The target was a peptidase A2 domain-containing protein from Chloroflexota.

Target sequence: MSTYDTTYDPPAPVLDVTVTSVVNRRRSLRALLDTGSDITAIPHSLMERLQLYPIGRLQLEDVEATTRMVLTYAVQLTIGDLSIPRLEVILTGLDFAVIGRDVLNRLYLLLNGPELDFHLETTPFLSPKDPNVD

Starting nanobody, numbered sequentially along the chain rather than by an antibody scheme: EVQLVESGGGLVQPGGSLRLSCAASGFTFKNYYDSWVRQAPGKGLEWVSYISSDGSYINYADSVKGRFTISRDNSKNTLYLQMNSLRAEDTASYYCAREVIRIIPYVVWGQGTLVTVSS

Here is the predicted structure of the unmutated complex.
């Protein structure tokens, strides 16, 4: 169980993740869980610290159906118990990472907004009827 | 909104040198990264070099390290690529590209300049 970050207004499901480059440099940073994002983004300030360089490009479509070209970068992402050894990400001008559906679709996410907490797991959540509640 | 125009390509012998220029015009937000990208005939794109807008971060592809130097002159809004010790495998169209950093970034490309390394 993790608590929403109340420094955001409104409060948001944010946790620490670790980003590691192909040259084995790493940084831990705050990451927003965002089901509205197709692809994971990392702060551009990590370019120098992680020695990143572009590995590809892709077209993104916004809500107005306008496409734009962006560059992509290879990183290893560690989020909770999940480690993704090669994740293709984009940059952002934000100072925190945005975890998109490219990552979230590999995880079980429960957002408990009334209590401002969330659960992020690699295994399914157990129900009260499940006899294997260990 | 920003436009990029490359120049300086041409025919050069192996071991020779060329200097490419990329003139930028139009408005650009302050957070951006400029790069040189090349495409050899029949091949995909290869990133050659990167430089931040203030010049503080520079990186090179392994294939060009020690031979190519990226630089910028912000008073002239111009990006450069000095290419030394040229080899036949450096033959390609060379493009400058600018990735403008916003919440969602975008890339602007130049039209390219051809470099041919042949004896």
């Amino acid at each position: 169980m993790s608590t929403y970050d109340t420094t955001y207004d409104p409060p948001a499901p944010v946790l620490d993740v670790t980003v590691t480059s192909v040259v084995n440099r790493r940084r831990s940073l705050r990451a927003l869980l965002d089901t509205g994002s197709d692809i994971t983004a990392i702060p551009h300030s990590l370019m120098e610290r992680l020695q990143l360089y572009p590995i590809g490009r892709l077209q993104l479509e916004d809500v107005e159906a306008t496409t734009r070209m962006v560059l992509t970068y290879a990183v290893q992402l560690t989020i909770g118990d999940l480690s993704i050894p090669r994740l293709e990400v984009i940059l952002t001008g934000l100072d925190f990472a945005v975890i998109g559906r490219d990552v979230l679709n590999r995880l079980y996410l429960l957002l408990n907004g009334p209590e401002l907490d969330f659960h992020l797991e690699t295994t399914p959540f157990l129900s009260p009827k499940d006899p294997n509640v260990d | 909104e920003v436009q990029l125009v490359e120049s300086g390509g041409g025919l050069v012998q192996p071991g020779g040198s060329l200097r490419l220029s990329c003139a930028a015009s139009g408005f650009t937000f302050k957070n951006y990264y400029d790069s040189w990208v090349r495409q050899a005939p029949g091949k995909g794109l290869e990133w050659v070099s990167y430089i931040s807008s203030d010049g503080s971060y520079i990186n090179y592809a392994d294939s060009v390290k020690g031979r190519f130097t990226i630089s910028r002159d912000n008073s002239k809004n111009t990006l450069y690529l000095q290419m030394n010790s040229l080899r036949a495998e450096d033959t390609a169209s060379y493009y400058c590209a600018r990735e403008v950093i916003r919440i969602i970034p975008y890339v602007v490309w130049g039209q390219g300049t051809l470099v041919t390394v042949s004896s």

The structures and binding outcomes here are all computational predictions, and none has been measured in an experiment.

## Mutant 1: Positions 29 and 35

The first mutant, F29→E + S35→I in the nanobody's CDR1, ranked better than the starting design. Position 29 had no steady contact with the target as either residue. S35 had none either, but the larger isoleucine just reached the target's L71, a nonpolar strand residue.

The neighbors shifted too. The binder's N31 gained a hydrogen bond to target H44, and its Y50 gained one to the backbone of target L52. Framework residue W47 traded target L71 for Y53, while binder Y33 lost its packing and hydrogen bond with the H44 side chain. The gain may have come from this resettling, and neither replacement could be credited alone. Both were kept, making this the working design.

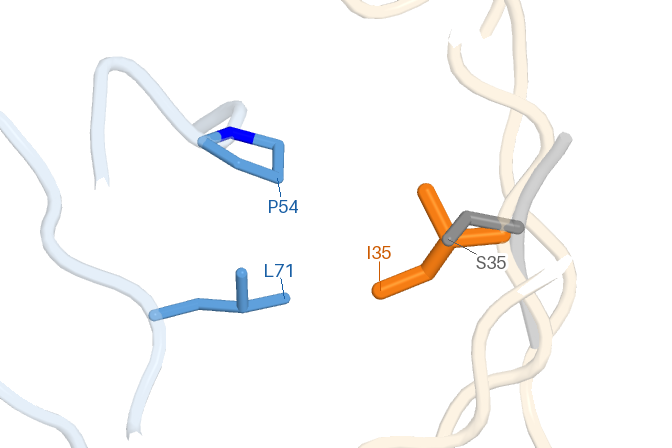
S35→I near target P54 and L71, with the old side chain in gray, the new one in orange and the target's residues in blue. Only one of the repeated predictions is pictured each time, with dashes for its possible hydrogen bonds; the text follows the consensus of the predictions, so the two can differ.

## Mutant 2: Positions 33 and 57

Y33→F in CDR1 + Y57→R in CDR2 was predicted to weaken binding. The binder's Y33 had packed against M47 in a target helix and hydrogen-bonded to the backbone of H44. Phenylalanine lay against both residues but, lacking a hydroxyl, lost the bond. The new arginine packed against target E48 as the tyrosine had, with no salt bridge appearing despite their opposite charges. Binder N31 and Y50 also lost their hydrogen bonds, although E99 gained one to target H44. The missing hydroxyl was a plausible cost, and both tyrosines stayed.

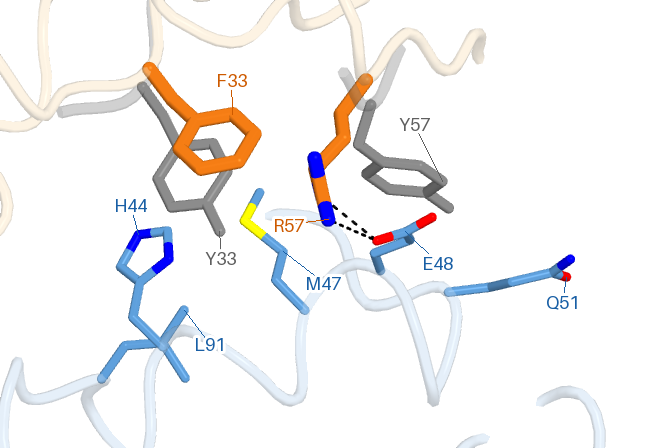
Y33→F + Y57→R beside target H44, M47, E48, Q51 and L91.

## Mutant 3: Positions 99 and 105

With E99→R + P105→V, both in CDR3, the nanobody was far less likely to bind, by the model. E99 had rested against target L71 and hydrogen-bonded to its backbone and to Y73. P105 had nestled against target V70 and L91. The mutant could not be placed reliably on the target, so there were no new contacts to compare. Arginine reversed the charge where glutamate had accepted hydrogen bonds, and valine removed a ring that restrains the backbone. Either might have disrupted the fit, and neither was adopted.

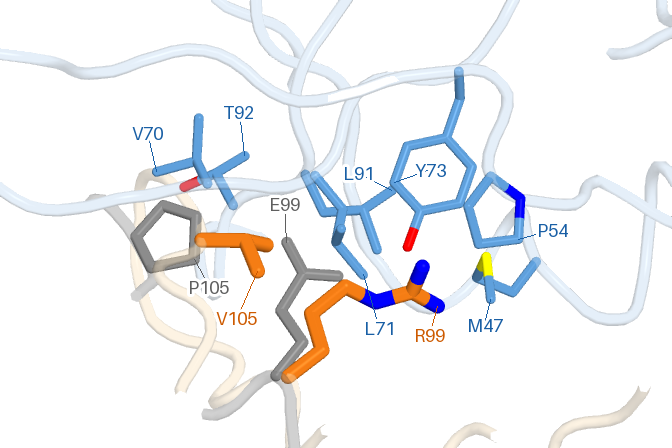
E99→R + P105→V laid onto the working design's pose, near target M47, V70, L71, Y73 and L91.

## Mutant 4: Positions 103 and 107

The CDR3 pair I103→T + V107→I ranked far worse. Threonine preserved the isoleucine's backbone hydrogen bond to target T92 and its packing against L94. At binder position 107, isoleucine kept the backbone pairing with target M69 and still touched M69 and L71, but no longer V70. A more polar residue beside a leucine and extra bulk against the strand could each have cost something, though such small contact changes did not explain so large a drop. The working design was unchanged.

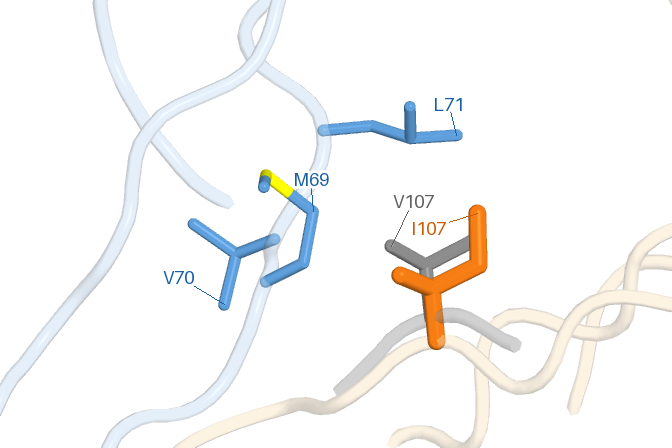
V107→I against target M69, V70 and L71.

## Mutant 5: Positions 103 and 106

I103→L + Y106→I, again in CDR3, was inferior by the score. Leucine made the same contacts with target T92 and L94 as isoleucine. The binder's Y106 had lain against target R68, whereas the shorter isoleucine only grazed it. An aromatic ring offers arginine a broad, flat surface, so its removal may have mattered. Binder E99 also lost its bond to the backbone of target L71, P105 left target V70, and N31 lost its bond to target H44. The pair was dropped.

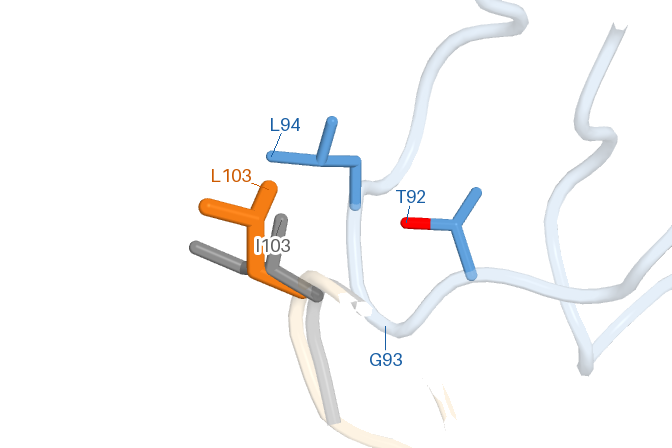
I103→L beside target T92, G93 and L94.

## Mutant 6: Positions 31 and 103

The model judged N31→K + I103→N harmful. In CDR1, asparagine had hydrogen-bonded to target H44, which lysine merely brushed. In CDR3, N103 still reached the target's T92 and L94, but it put a polar amide against the leucine, and nearby I101 lost its packing with target L91. Weaker contact at the histidine or a poorer match to the nonpolar patch could have been responsible. Neither replacement was carried forward.

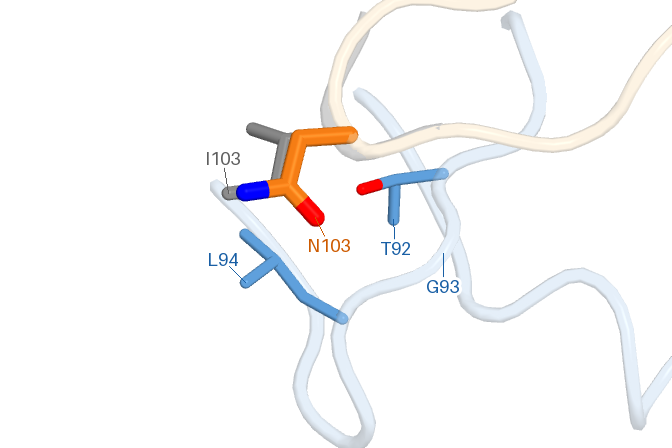
I103→N next to target T92, G93 and L94.

## Mutant 7: Positions 50 and 59

Y50→F + N59→S in CDR2 was predicted to be harmless, ranking about level with the working design. Y50 had packed against target M47, L52, Y53 and P54 and hydrogen-bonded to the L52 backbone. Phenylalanine lost L52 but kept the rest, and serine gave up N59's faint contact with target Q51 and L52.

Meanwhile, binder I35 settled against target L71 and binder Y57 against target M47 and Q51, while N31 lost its hydrogen bond. The hydroxyl at position 50 seemed dispensable, perhaps because new packing compensated. With no gain, the working design stayed.

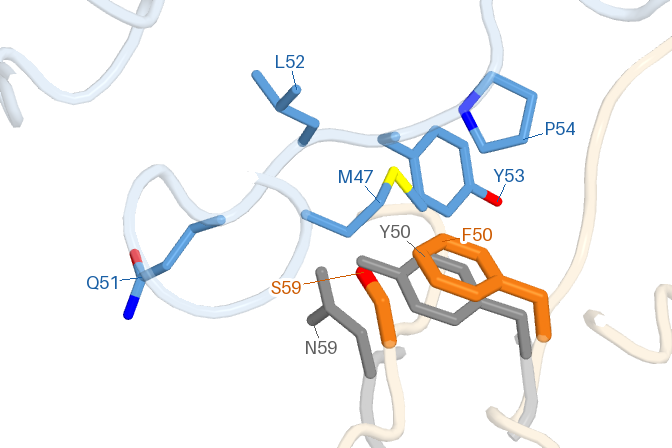
Y50→F + N59→S beside target M47, Q51, L52, Y53 and P54.

## Mutant 8: Position 31

N31→L in CDR1 was predicted to strengthen binding. Asparagine's hydrogen bond to target H44 gave way to leucine packing against the same residue, and because this replacement came alone, it earned the credit. Histidine is a flat ring as well as a hydrogen-bonding partner. Covering it with a nonpolar side chain may have been worth more than a bond that water could also supply. This mutant became the working design.

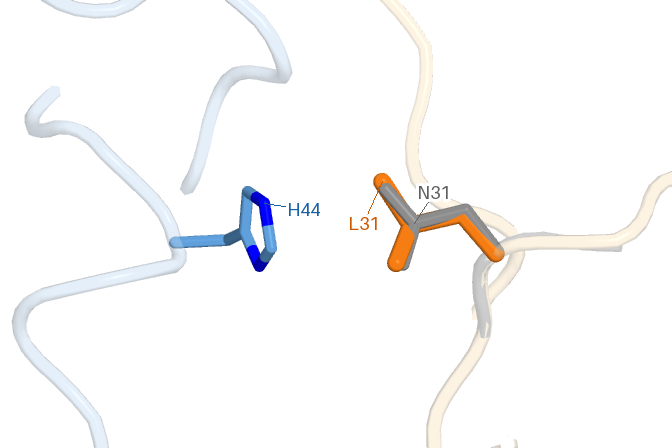
N31→L next to target H44.

## Mutant 9: Positions 99 and 102

For E99→I + R102→N in CDR3, the model predicted much weaker binding. Isoleucine still packed against target L71 but could not reproduce glutamate's hydrogen bonds to the L71 backbone and Y73. N102 kept the backbone pairing with target G93 and removed a positive charge from beside target R68, which should, if anything, have helped.

Binder Y33 also switched its hydrogen bond from the backbone of target H44 to E48, and I101 lost target L91, while P105 gained target T92. The lost glutamate was the likelier cause, since its polar partners were left facing a hydrocarbon. The pair was discarded.

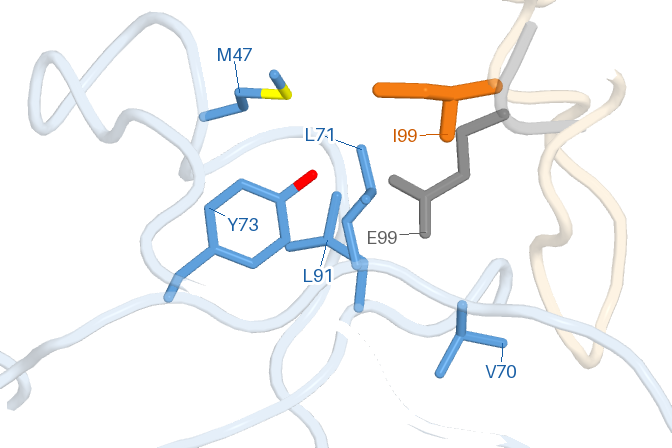
E99→I among target M47, V70, L71, Y73 and L91.

## Mutant 10: Positions 102 and 103

R102→Y + I103→L ranked worse than the working design. These CDR3 residues kept their backbone hydrogen bonds to target G93 and T92, and leucine still packed against L94. Tyrosine even removed the like-charge pairing with target R68. The contacts offered no explanation for the decline, and both replacements were left behind.

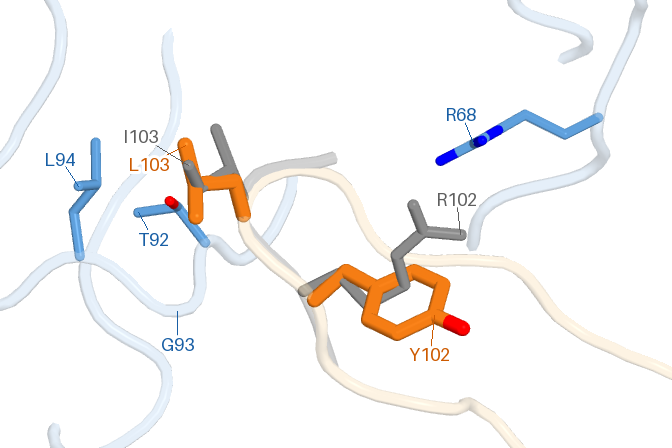
R102→Y + I103→L near target R68, T92, G93 and L94.

## Mutant 11: Positions 102 and 103

R102→Q + I103→F left predicted binding about unchanged. Glutamine removed the positive charge near target R68, phenylalanine took over the packing against L94, and the backbone bonds to G93 and T92 survived. Such bonds need no particular side chain, which may explain why this stretch accepted a quite different pair. Relieving the charge brought no net benefit here, so the working design kept R102 and I103.

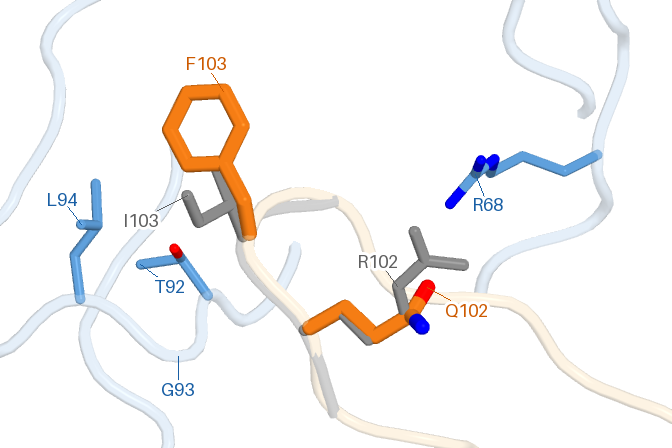
R102→Q + I103→F near target R68, T92, G93 and L94.

## Mutant 12: Positions 31 and 107

Combining L31→G + V107→P was predicted to be harmful. Glycine, having no side chain, gave up the CDR1 packing against target H44. In CDR3, V107 had paired backbones with target M69 and packed along M69, V70 and L71. Proline, which lacks a backbone amide hydrogen, lost the pairing and touched only L71.

New contacts from binder Y33 and E99 to target H44, and from I103 to target G93, evidently did not compensate. Binder Y33 also lost its bond to the H44 backbone, and Y50 no longer packed against target L52 and P54. Either replacement could have contributed, and neither was retained.

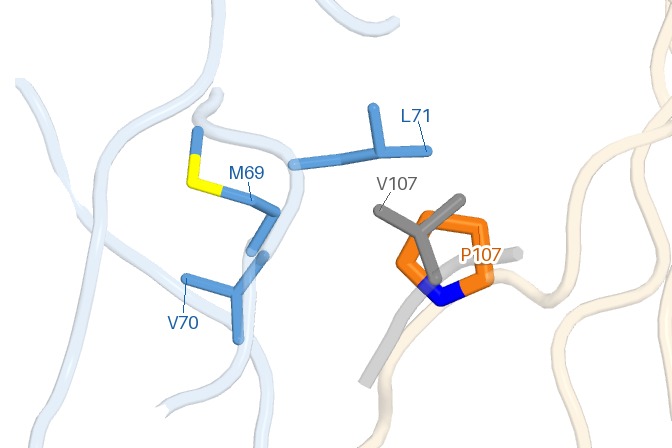
V107→P beside target M69, V70 and L71.

## Mutant 13: Position 105

P105→F in CDR3 was far inferior by the score. Proline had fitted against target V70 and L91, but with phenylalanine the model found no dependable arrangement of the complex. This single replacement showed that being nonpolar was not enough. Since the valine-containing mutant had also lost its placement, the site probably depended on proline's compact shape or its hold on the loop. P105 stayed.

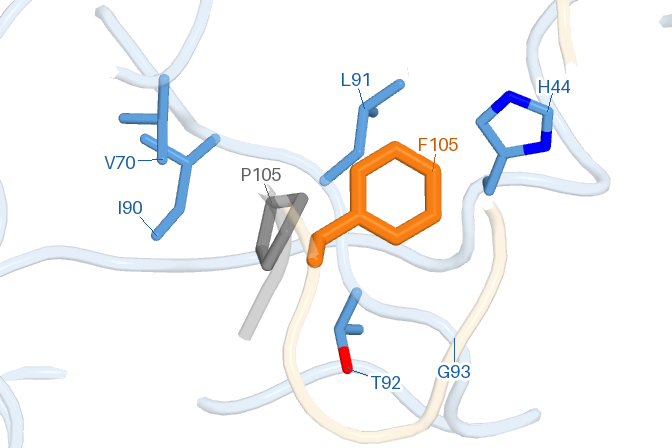
P105→F near target V70, I90, L91, T92 and G93.

## Mutant 14: Positions 31 and 50

L31→P + Y50→L made the nanobody more likely to bind, by the model. Proline maintained the nonpolar packing against target H44 and may have stiffened CDR1. In CDR2, leucine kept target M47 and Y53 but gave up tyrosine's contacts with L52 and P54, including the hydrogen bond.

Around them, binder Y33 gained packing against target H44, and binder Y57 against target M47 and Q51. Binder R102 no longer sat close to target R68. The smaller side chains may have let the neighboring tyrosines settle closer, although their separate effects were unknown. Both entered the working design.

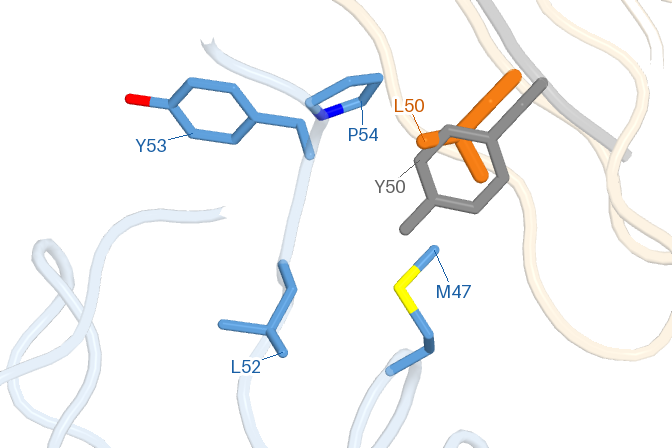
Y50→L beside target M47, L52, Y53 and P54.

## Mutant 15: Positions 31 and 33

P31→D + Y33→L in CDR1 was predicted to weaken binding. Aspartate made no steady contact where proline had rested against target H44. Y33 had hydrogen-bonded to the side chain and backbone of H44 and packed against H44, M47 and L91, whereas leucine reached only M47. Together the replacements took CDR1 off the histidine, which probably accounted for the loss. They were not kept.

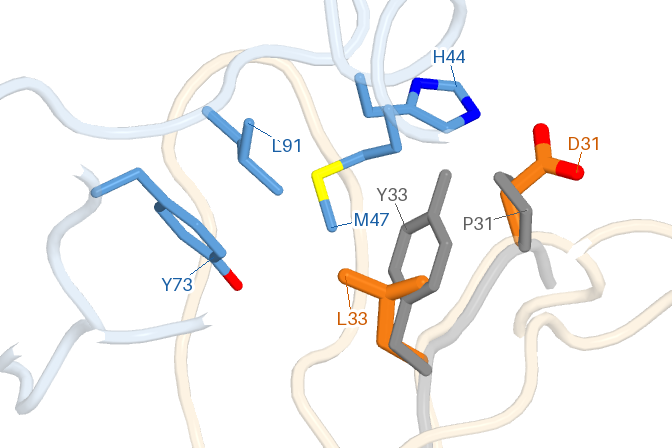
P31→D + Y33→L near target H44, M47, Y73 and L91.

## The resulting design

The best design overall was mutant 14, which carried F29→E + N31→P + S35→I + Y50→L relative to the start. It ranked far better than the starting nanobody, and its interface was predicted with confidence.

Final sequence: EVQLVESGGGLVQPGGSLRLSCAASGFTEKPYYDIWVRQAPGKGLEWVSLISSDGSYINYADSVKGRFTISRDNSKNTLYLQMNSLRAEDTASYYCAREVIRIIPYVVWGQGTLVTVSS

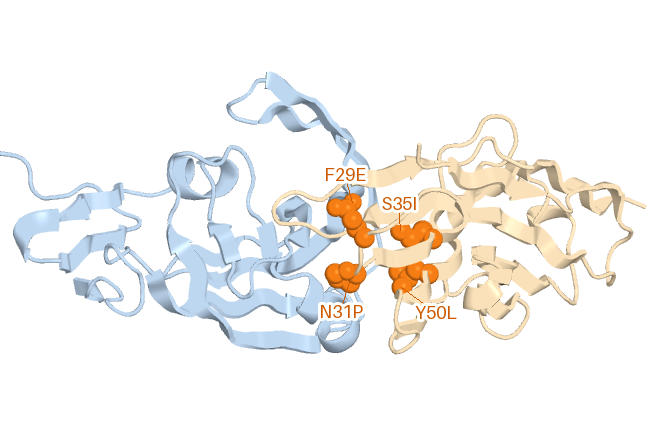
The final complex, with the target in pale blue, the binder in pale orange and the side chains that differ from the start as orange spheres.

## What the predictions favored

Around the target's H44 and M47, the predictions favored a nonpolar residue at binder position 31, leucine or proline, and a tyrosine at 33 that could both pack and hydrogen-bond. Along the target's M47 to P54 stretch, binder W47, L50 and Y57 supplied packing, and position 50 did not appear to need a hydroxyl.

CDR3 was best left as it began. E99 accepted hydrogen bonds from the target's L71 backbone and Y73, while nonpolar I101, P105 and V107 covered target L91, V70 and L71. Binder positions 102, 103, 104 and 107 made backbone bonds to target G93, T92, R68 and M69, respectively, with a large nonpolar residue at 103 against L94.

The clearest thing to avoid was replacing binder P105 with a bulky ring. On the less certain evidence of paired replacements, the predictions also disfavored removing E99, Y33 or Y106, putting glycine or a charge at 31, making 103 polar, and exchanging V107 for isoleucine or proline.